User: The site on this bacterial protein, which carries a phosphotyrosine protein phosphatase I domain, features a phenylalanine on a helix. How does the 88-residue minibinder meet it?

The target is: MDILLLSNEDTCRSRIAQELLHTFGRGMNISTAGVMEGNCVPDVVCNVMEQNGYGISRKKPSGVGAYAHRSWDYVVTLCKEAEEELSFLTLNAKRQAHFNFEDPFKNRFQSEGEQEQQIATLYETMYRQLYEFYRDELSEQLLPRCTCGANTYCRCE

The starting binder is: QNIIDKMKIVIKLLKKREFKIAISTLIKLLEGENGDSDEIKTLLKSAKKLKKKVDDHDDDDDDKKDLIFSKLFTIVLKFYRFVKKIQQ

Co-folded model of the target and the binder:
């Protein structure tokens, strides 16, 4: 199952979502992009996620143009900007899902501790909503294991 | 408005891998919006550079076509965001 997670800059929300979905289950090939190409994943994002037991990807942010030629099983937008631009982008996806998670960096007057708290709150909100999405939408679309494997979930015809 | 619809036409041409037509159409659209904006001038320069690359290409592997797709798509997206800002 090929999934594109689309945020604004591919520096925070898409990276948290990628790691959470990888933790929830298997059989998902997850790519992340932003409608804009961000600079880097901030250290504070990585540090807060490590405090919660997760190692998120620090790969250079990608713009959505790098993935626009591909076909997807799911395109998942993680912010309002991404959802608004998706109608113009006309990505080739079998299904779409739309979430509107807050940008923890939008308020520039935050202290370092307030910023860490915003990211922690974001993580908790994302965990709940993305687990429900995985449970209710993604796990149902994952194919049963093979015909020949003799696994408990296999229903071959 | 109309310009956004014409940008969608460029996207459709891109999806059909009609790079020469798509980039020529995009350049015409950028030239039509060419005023005092440094952003439009930068996008137009990028589009013309990419046009030379497409015109010189004969039979290349799919990786180069994917790169052309990606670069051209990015120019269209930046143009769309510029137009969206002006319409606010």
């Amino acid at each position: 199952m090929d999934i594109l997670l689309l945020s604004n800059e591919d520096t925070c929300r898409s990276r948290i979502a990628q790691e959470l979905l990888h933790t929830f289950g298997r059989g998902m090939n997850i790519s992340t992009a932003g409608v804009m190409e961000g600079n880097c994943v901030p250290d504070v994002v990585c540090n807060v996620m490590e405090q919660n037991g997760y190692g998120i990807s620090r790969k250079k942010p990608s713009g959505v143009g790098a993935y626009a030629h591909r076909s997807w099983d799911y395109v998942v937008t993680l912010c309002k900007e991404a959802e608004e631009e998706l109608s113009f982008l006309t990505l080739n996806a079998k299904r779409q899902a739309h979430f509107n998670f807050e940008d923890p960096f939008k308020n520039r007057f935050q202290s370092e501790g307030e910023q860490e708290q915003q990211i922690a709150t974001l993580y908790e909100t994302m965990y709940r909503q993305l687990y429900e999405f995985y449970r209710d939408e993604l796990s149902e679309q994952l194919l049963p294991r093979c015909t020949c494997g003799a696994n408990t979930y296999c229903r071959c015809e | 408005q109309n310009i956004i619809d014409k940008m969608k036409i460029v996207i459709k041409l891109l999806k059909k891998r009609e790079f020469k037509i798509a980039i020529s159409t995009l350049i015409k659209l950028l030239e039509g919006e060419n005023g005092d904006s440094d952003e439009i001038k930068t996008l137009l320069k990028s589009a013309k550079k990419l046009k030379k690359k497409v015109d010189d290409h004969d039979d290349d592997d799919d990786d180069k076509k994917d790169l052309i797709f990606s670069k051209l798509f990015t120019i269209v997206l930046k143009f769309y965001r510029f137009v969206k800002k002006i319409q606010q």

Reply: Nothing here is measured: every structure and every effect on binding is a model's prediction. The binder's first and fourth helices gather around that phenylalanine, target F88. The fourth also runs past target M36, E85, L89 and the stretch from G65 to H69.

User: Binder M7 touches target F88, L77 touches F88 and L89, and R81 meets M36 and forms a salt bridge with E85. Do M7R, L77I and R81A improve complementarity?

Reply: No, predicted binding worsens, so the start remains the current lead. The mutant has no reliable placement. Putting charge beside F88 may hurt, but the changes cannot be separated.

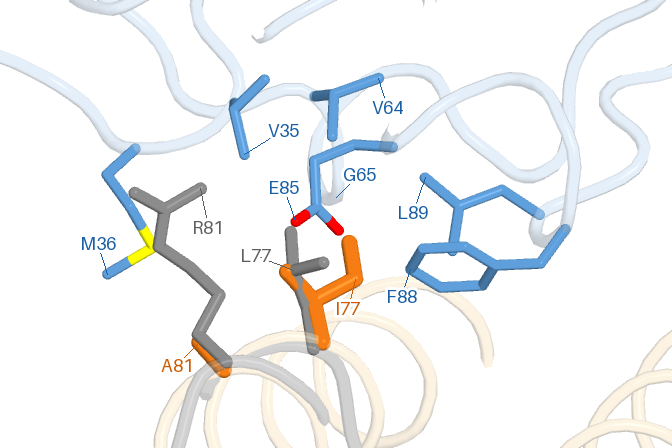
L77I and R81A near target M36, E85, F88 and L89, with old side chains gray, new ones orange and target residues blue. Here and below, any dashes link polar atoms that lie close in one sampled model; the discussion ignores those that don't recur across predictions.

User: Binder D66 rests against target H69, and F73 against G65, A68 and L89. True or false: D66S with F73N would boost affinity.

Reply: False; predicted affinity goes down, and the binding arrangement is uncertain. A small polar asparagine probably covers that nonpolar patch less well than a ring.

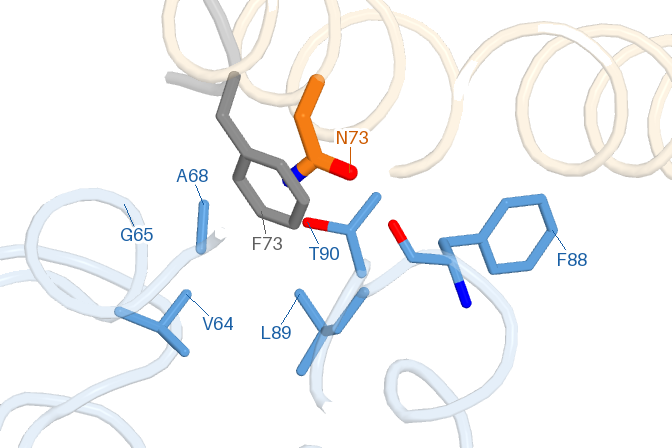
F73N near target G65, A68 and L89.

User: Are L77M, Y80E and K84Y an upgrade? Binder L77 contacts target F88 and L89, Y80 contacts E85 and F88, and K84 has no steady partner.

Reply: No, a large predicted downgrade, with no dependable pose. Y80E is a plausible culprit, since it removes a ring from F88 and brings negative charge toward E85.

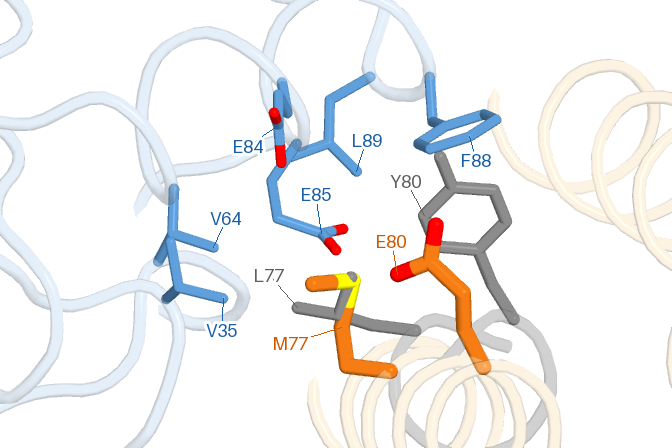
L77M and Y80E near target E85, F88 and L89.

User: Binder F73 and L77 share target L89, with F73 also on G65 and A68, and L77 on F88. Do F73E and L77F improve the fit?

Reply: No, modelled binding worsens sharply, and the binder finds no convincing position. Burying a carboxylate is usually costly, and the bulkier phenylalanine may add strain.

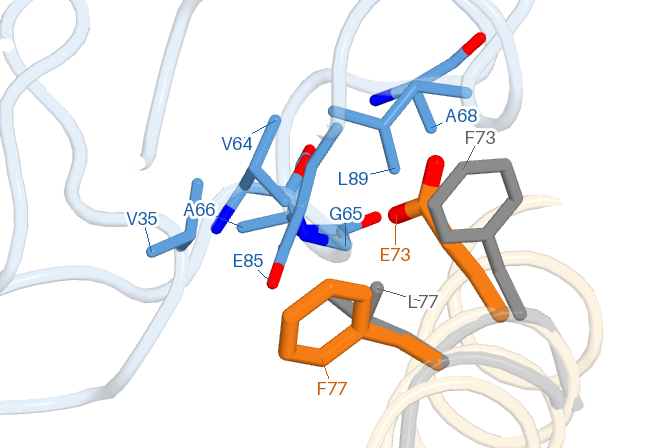
L77F and F73E overlaid on the earlier pose, near target G65, A68 and L89.

User: Binder F69 lies against target A68 and H69, while S70 hydrogen-bonds to the G65 and A66 backbone. True or false: F69A with S70F would raise affinity.

Reply: False; computed affinity falls, and the placement is doubtful. Alanine offers little packing surface, and phenylalanine cannot replace serine's side-chain hydrogen bonding.

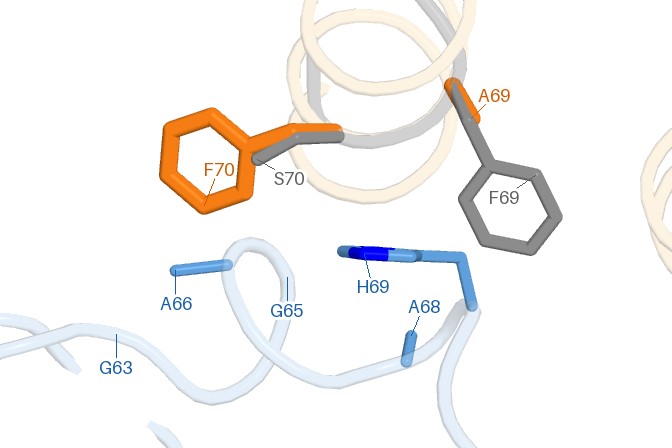
S70F and F69A overlaid on the earlier pose, near target G65, A66, A68 and H69.

User: Is F73S with R81Y an upgrade? Binder F73 covers target G65, A68 and L89, and R81 reaches M36 and E85.

Reply: No, a predicted downgrade, without a trustworthy pose. Serine would leave much of the ring's space empty, though the change at 81 may contribute.

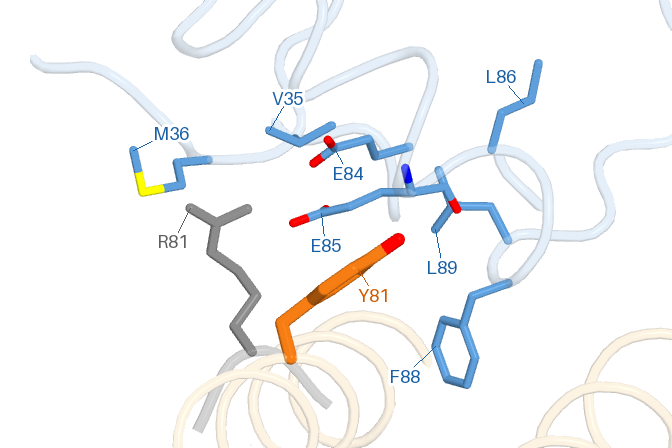
R81Y overlaid on the earlier pose, near target M36 and E85.

User: Binder S70 bonds to the target backbone at G65 and A66, and R81 pairs with E85 beside M36. Do S70N and R81N improve complementarity?

Reply: No, binding is predicted to worsen. Asparagine at 81 may be too short to reach its neighbors, but without a settled pose that is speculation.

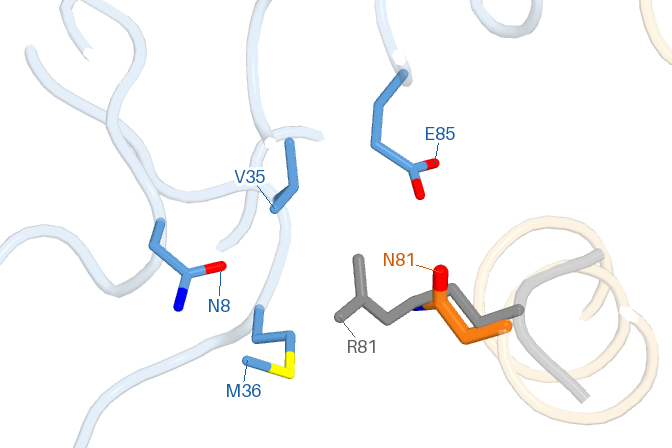
R81N near target V35, M36 and E85.

User: Binder F69 touches target A68 and H69, and K84 holds nothing consistently. True or false: F69Y with K84R would boost affinity.

Reply: False; predicted affinity stays about level, so the start is still the current lead. Y69 keeps the same partners, and R84 only grazes target E84. Binder F73 picks up L91 and R81 bonds to the V35 backbone, with no evident net benefit.

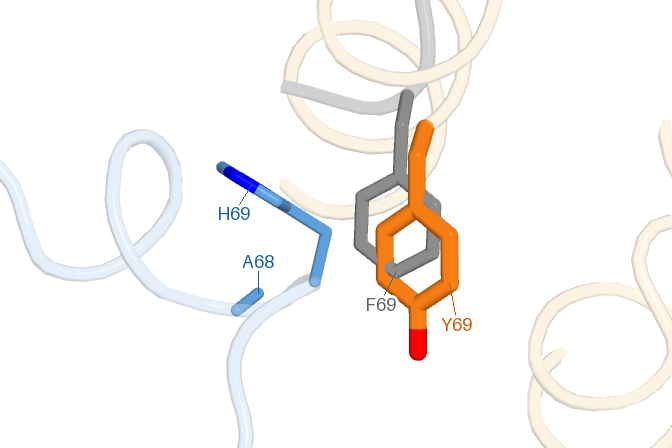
F69Y beside target A68 and H69.

User: Is F73Y with R81E an upgrade? Binder F73 sits on target G65, A68 and L89, and R81 has M36 and its salt bridge to E85.

Reply: Yes, a large predicted upgrade, and it becomes the current lead. Y73 keeps the ring's packing and adds a hydrogen bond to the L89 backbone. E81 still touches M36 but sits near the like-charged E85, which now forms a salt bridge with binder K84 and loses contact with Y80. The tyrosine's hydroxyl seems the likelier source of the gain, though neither change appears alone.

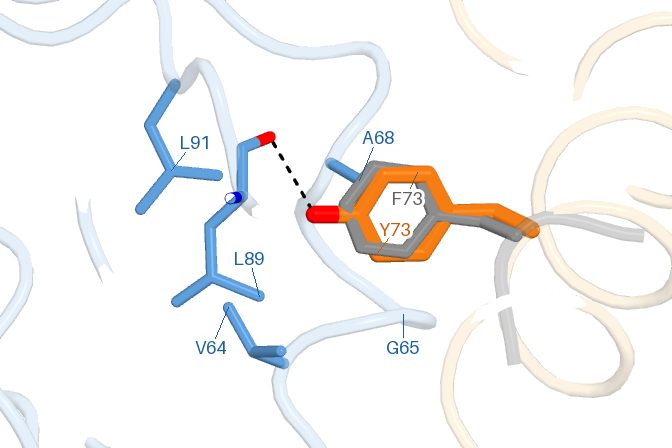
F73Y near target G65, A68, L89 and L91.

User: Binder L77 now nestles among target V35, M36, F88 and L89, and E81 touches M36 close to E85. Do L77F and E81A improve the fit?

Reply: No, predicted binding worsens greatly. F77 keeps those neighbors and adds E85, which also accepts a hydrogen bond from binder Y80, while A81 has no lasting contact. The ring may crowd a leucine-sized space, or losing M36 at 81 may outweigh relieving the charge repulsion.

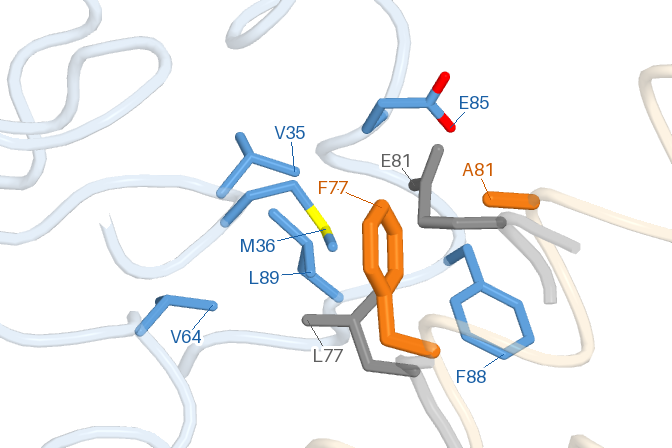
L77F and E81A near target V35, M36, E85, F88 and L89.

User: Binder F69 leans on target A68 and H69, and Y80 on F88. True or false: F69S with Y80E would raise affinity.

Reply: False; modelled affinity drops steeply, and no pose is reliable. Both changes strip aromatic packing. Y80E appears in another large predicted loss, which makes it suspect without isolating it.

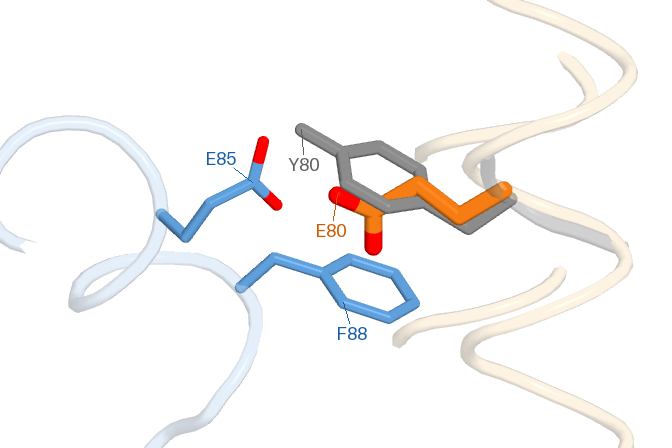
Y80E overlaid on the earlier pose, near target E85 and F88.

User: Is M7L with E81H an upgrade? Binder M7 meets target F88, and E81 meets M36 while lying near E85.

Reply: Yes, a predicted upgrade, and the current lead takes both changes. L7 stays on F88. H81 packs against M36 and E85 and hydrogen-bonds to E85, while binder K78 gains a salt bridge with target E37. Turning repulsion into a hydrogen bond plausibly helps, and the less flexible leucine may too.

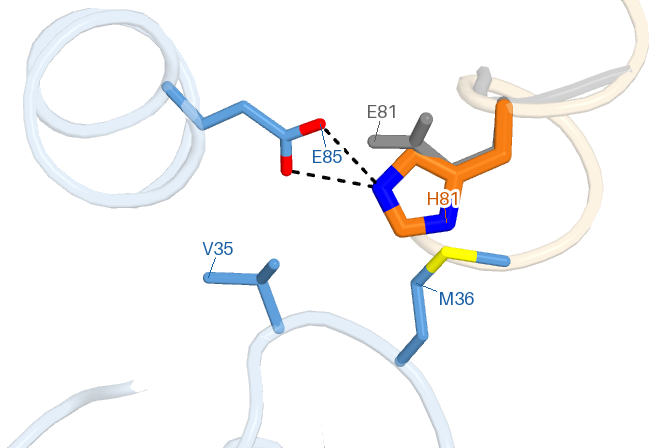
E81H near target V35, M36 and E85.

User: Binder K15 packs against target T90 and hydrogen-bonds to it, backbone included. L14 and E18 have no regular partners. Do L14I, K15M and E18Q improve complementarity?

Reply: Yes, predicted binding improves, making this the current lead. M15 keeps the T90 packing without the hydrogen bonds, and I14 and Q18 make no steady contact. The contacts don't explain the gain, though an uncharged side chain may be cheaper to tuck against T90.

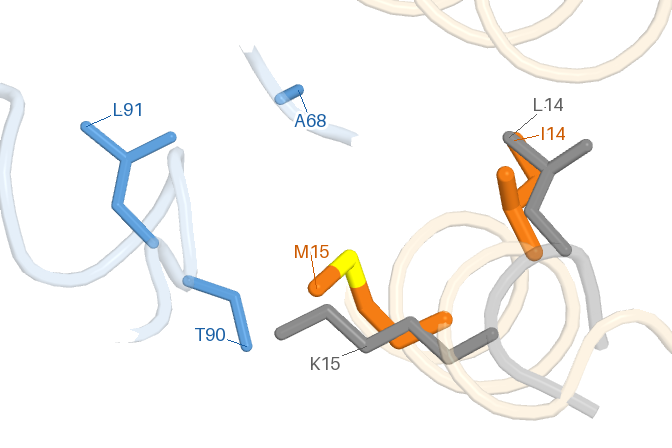
K15M and L14I near target A68, T90 and L91.

User: Binder I11 spans target F88 and T90, and R17 just brushes H69. True or false: I11E with R17E would boost affinity.

Reply: False; computed affinity falls a long way. E11 hydrogen-bonds to T90 but gives up the packing, and E17 has no steady contact. Although binder H81 gains V35, M15 loses T90, D66 loses H69 and S70 loses its G65 bond. Charge beside F88 may unsettle the wider interface.

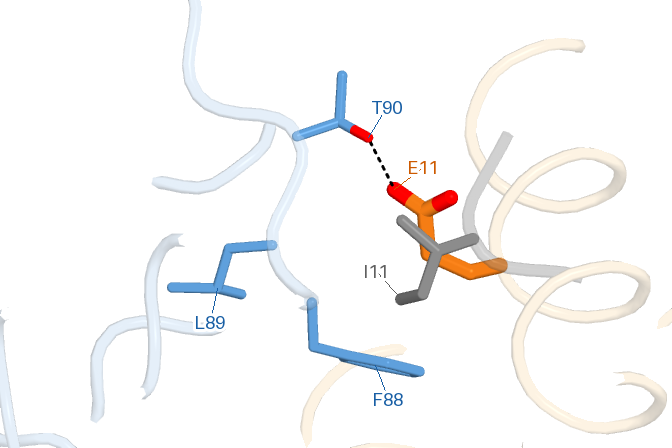
I11E near target F88, L89 and T90.

User: Is I11V with F69Q an upgrade? Binder I11 touches target F88 and T90, and F69 touches A68 and H69.

Reply: No, a large predicted downgrade. V11 reaches only F88. Q69 keeps its neighbors and bonds to the A68 backbone, but binder K78 loses its E37 salt bridge and H81 its E85 packing. Reduced nonpolar surface at both positions is a likely cause.

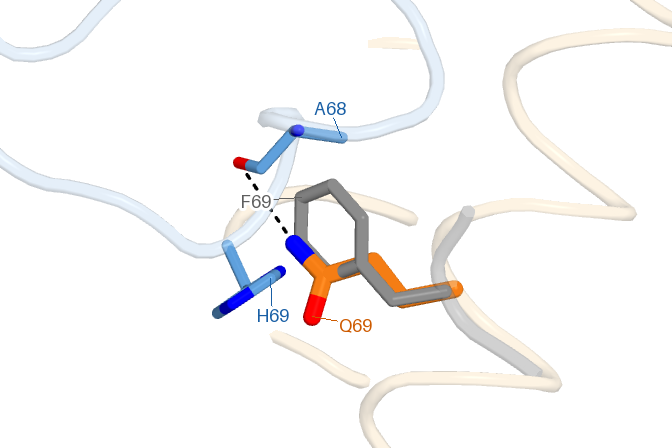
F69Q beside target A68 and H69.

User: Binder F69 contacts target A68 and H69, and S70 bonds to the G65 backbone. Do F69L and S70N improve the fit?

Reply: No, predicted binding is essentially unchanged, and the current lead stands. L69 preserves the packing. N70 lies against G65, A66 and H69, hydrogen-bonding to the A66, A68 and H69 backbone and the H69 side chain. Binder K78 and H81 suffer the same losses as in the previous mutant, perhaps offsetting the new bonds.

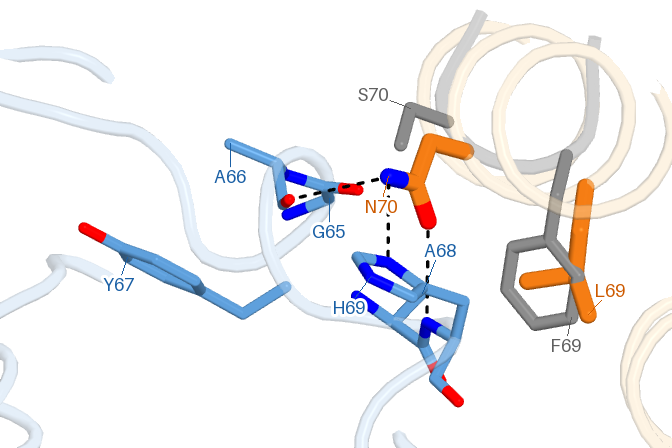
S70N and F69L near target G65, A66, A68 and H69.

User: Binder I3 and K6 have no stable target contacts, and D66 touches H69. True or false: I3V, K6M and D66N would raise affinity.

Reply: False; expected affinity stays roughly level, so none is kept. V3 and M6 remain uninvolved, N66 still touches H69, and binder R17 gains a bond to that residue's backbone. The charge at 66 seems dispensable.

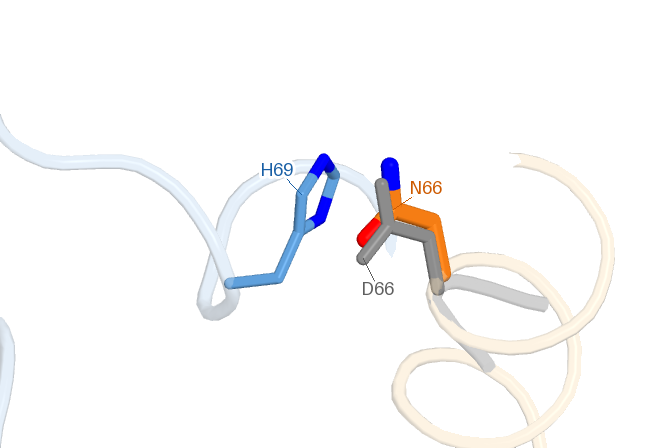
D66N beside target H69.

User: Is V76Y with K78R an upgrade? Binder V76 sits against target F88, and K78 forms a salt bridge with E37.

Reply: No, a large predicted downgrade, with no credible placement. Arginine preserves the positive charge, so crowding of F88 by the much larger tyrosine is the likelier explanation.

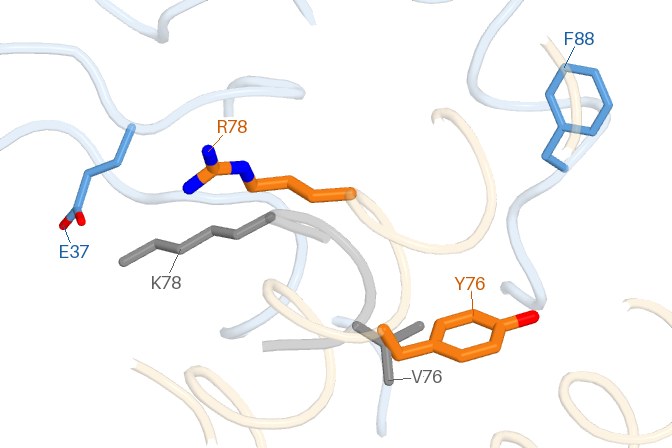
V76Y and K78R near target E37 and F88.

User: Which design comes out best overall?

Reply: The current lead, carrying M7L, L14I, K15M, E18Q, F73Y and R81H, the last by way of glutamate. It is predicted to bind far better than the start, with a confidently modelled interface.

Its sequence is: QNIIDKLKIVIKLIMKRQFKIAISTLIKLLEGENGDSDEIKTLLKSAKKLKKKVDDHDDDDDDKKDLIFSKLYTIVLKFYHFVKKIQQ

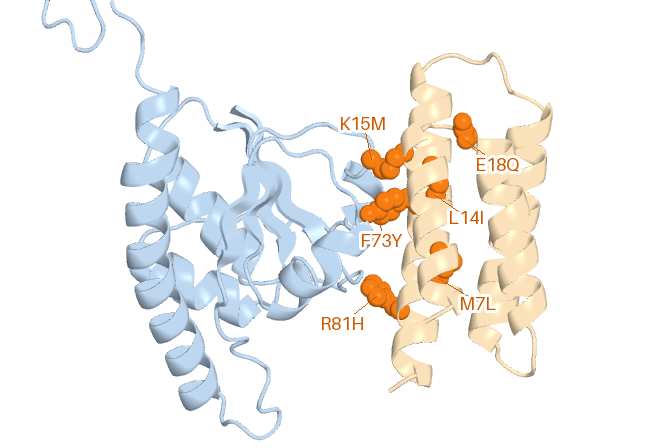
The final complex, with the target pale blue, the binder pale orange and side chains that differ from the start as orange spheres.

User: What does this target want from a binder?

Reply: The predictions favor a snug, largely nonpolar collar around target F88, made by binder L7, K8, I11, V76, L77 and Y80, with I11 and M15 covering T90. They favor tyrosine at 73, packing over target G65, A68 and L89 and bonding to the L89 backbone.

Binder position 69 appears to need a sizable hydrophobic side chain against target A68 and H69, with tyrosine or leucine tolerated. Position 70 suits a small hydrogen-bonding residue facing the backbone. Toward the acidic edge, H81 meets target M36 and E85, and K78 pairs with E37.

Because the changes come in groups, individual blame is uncertain. Still, the predictions argue against new charges at binder 7, 11, 73 and 80, extra bulk at 70, 76 and 77, and shrinking 11 or 73. Added hydrogen bonds look most useful when the existing packing survives.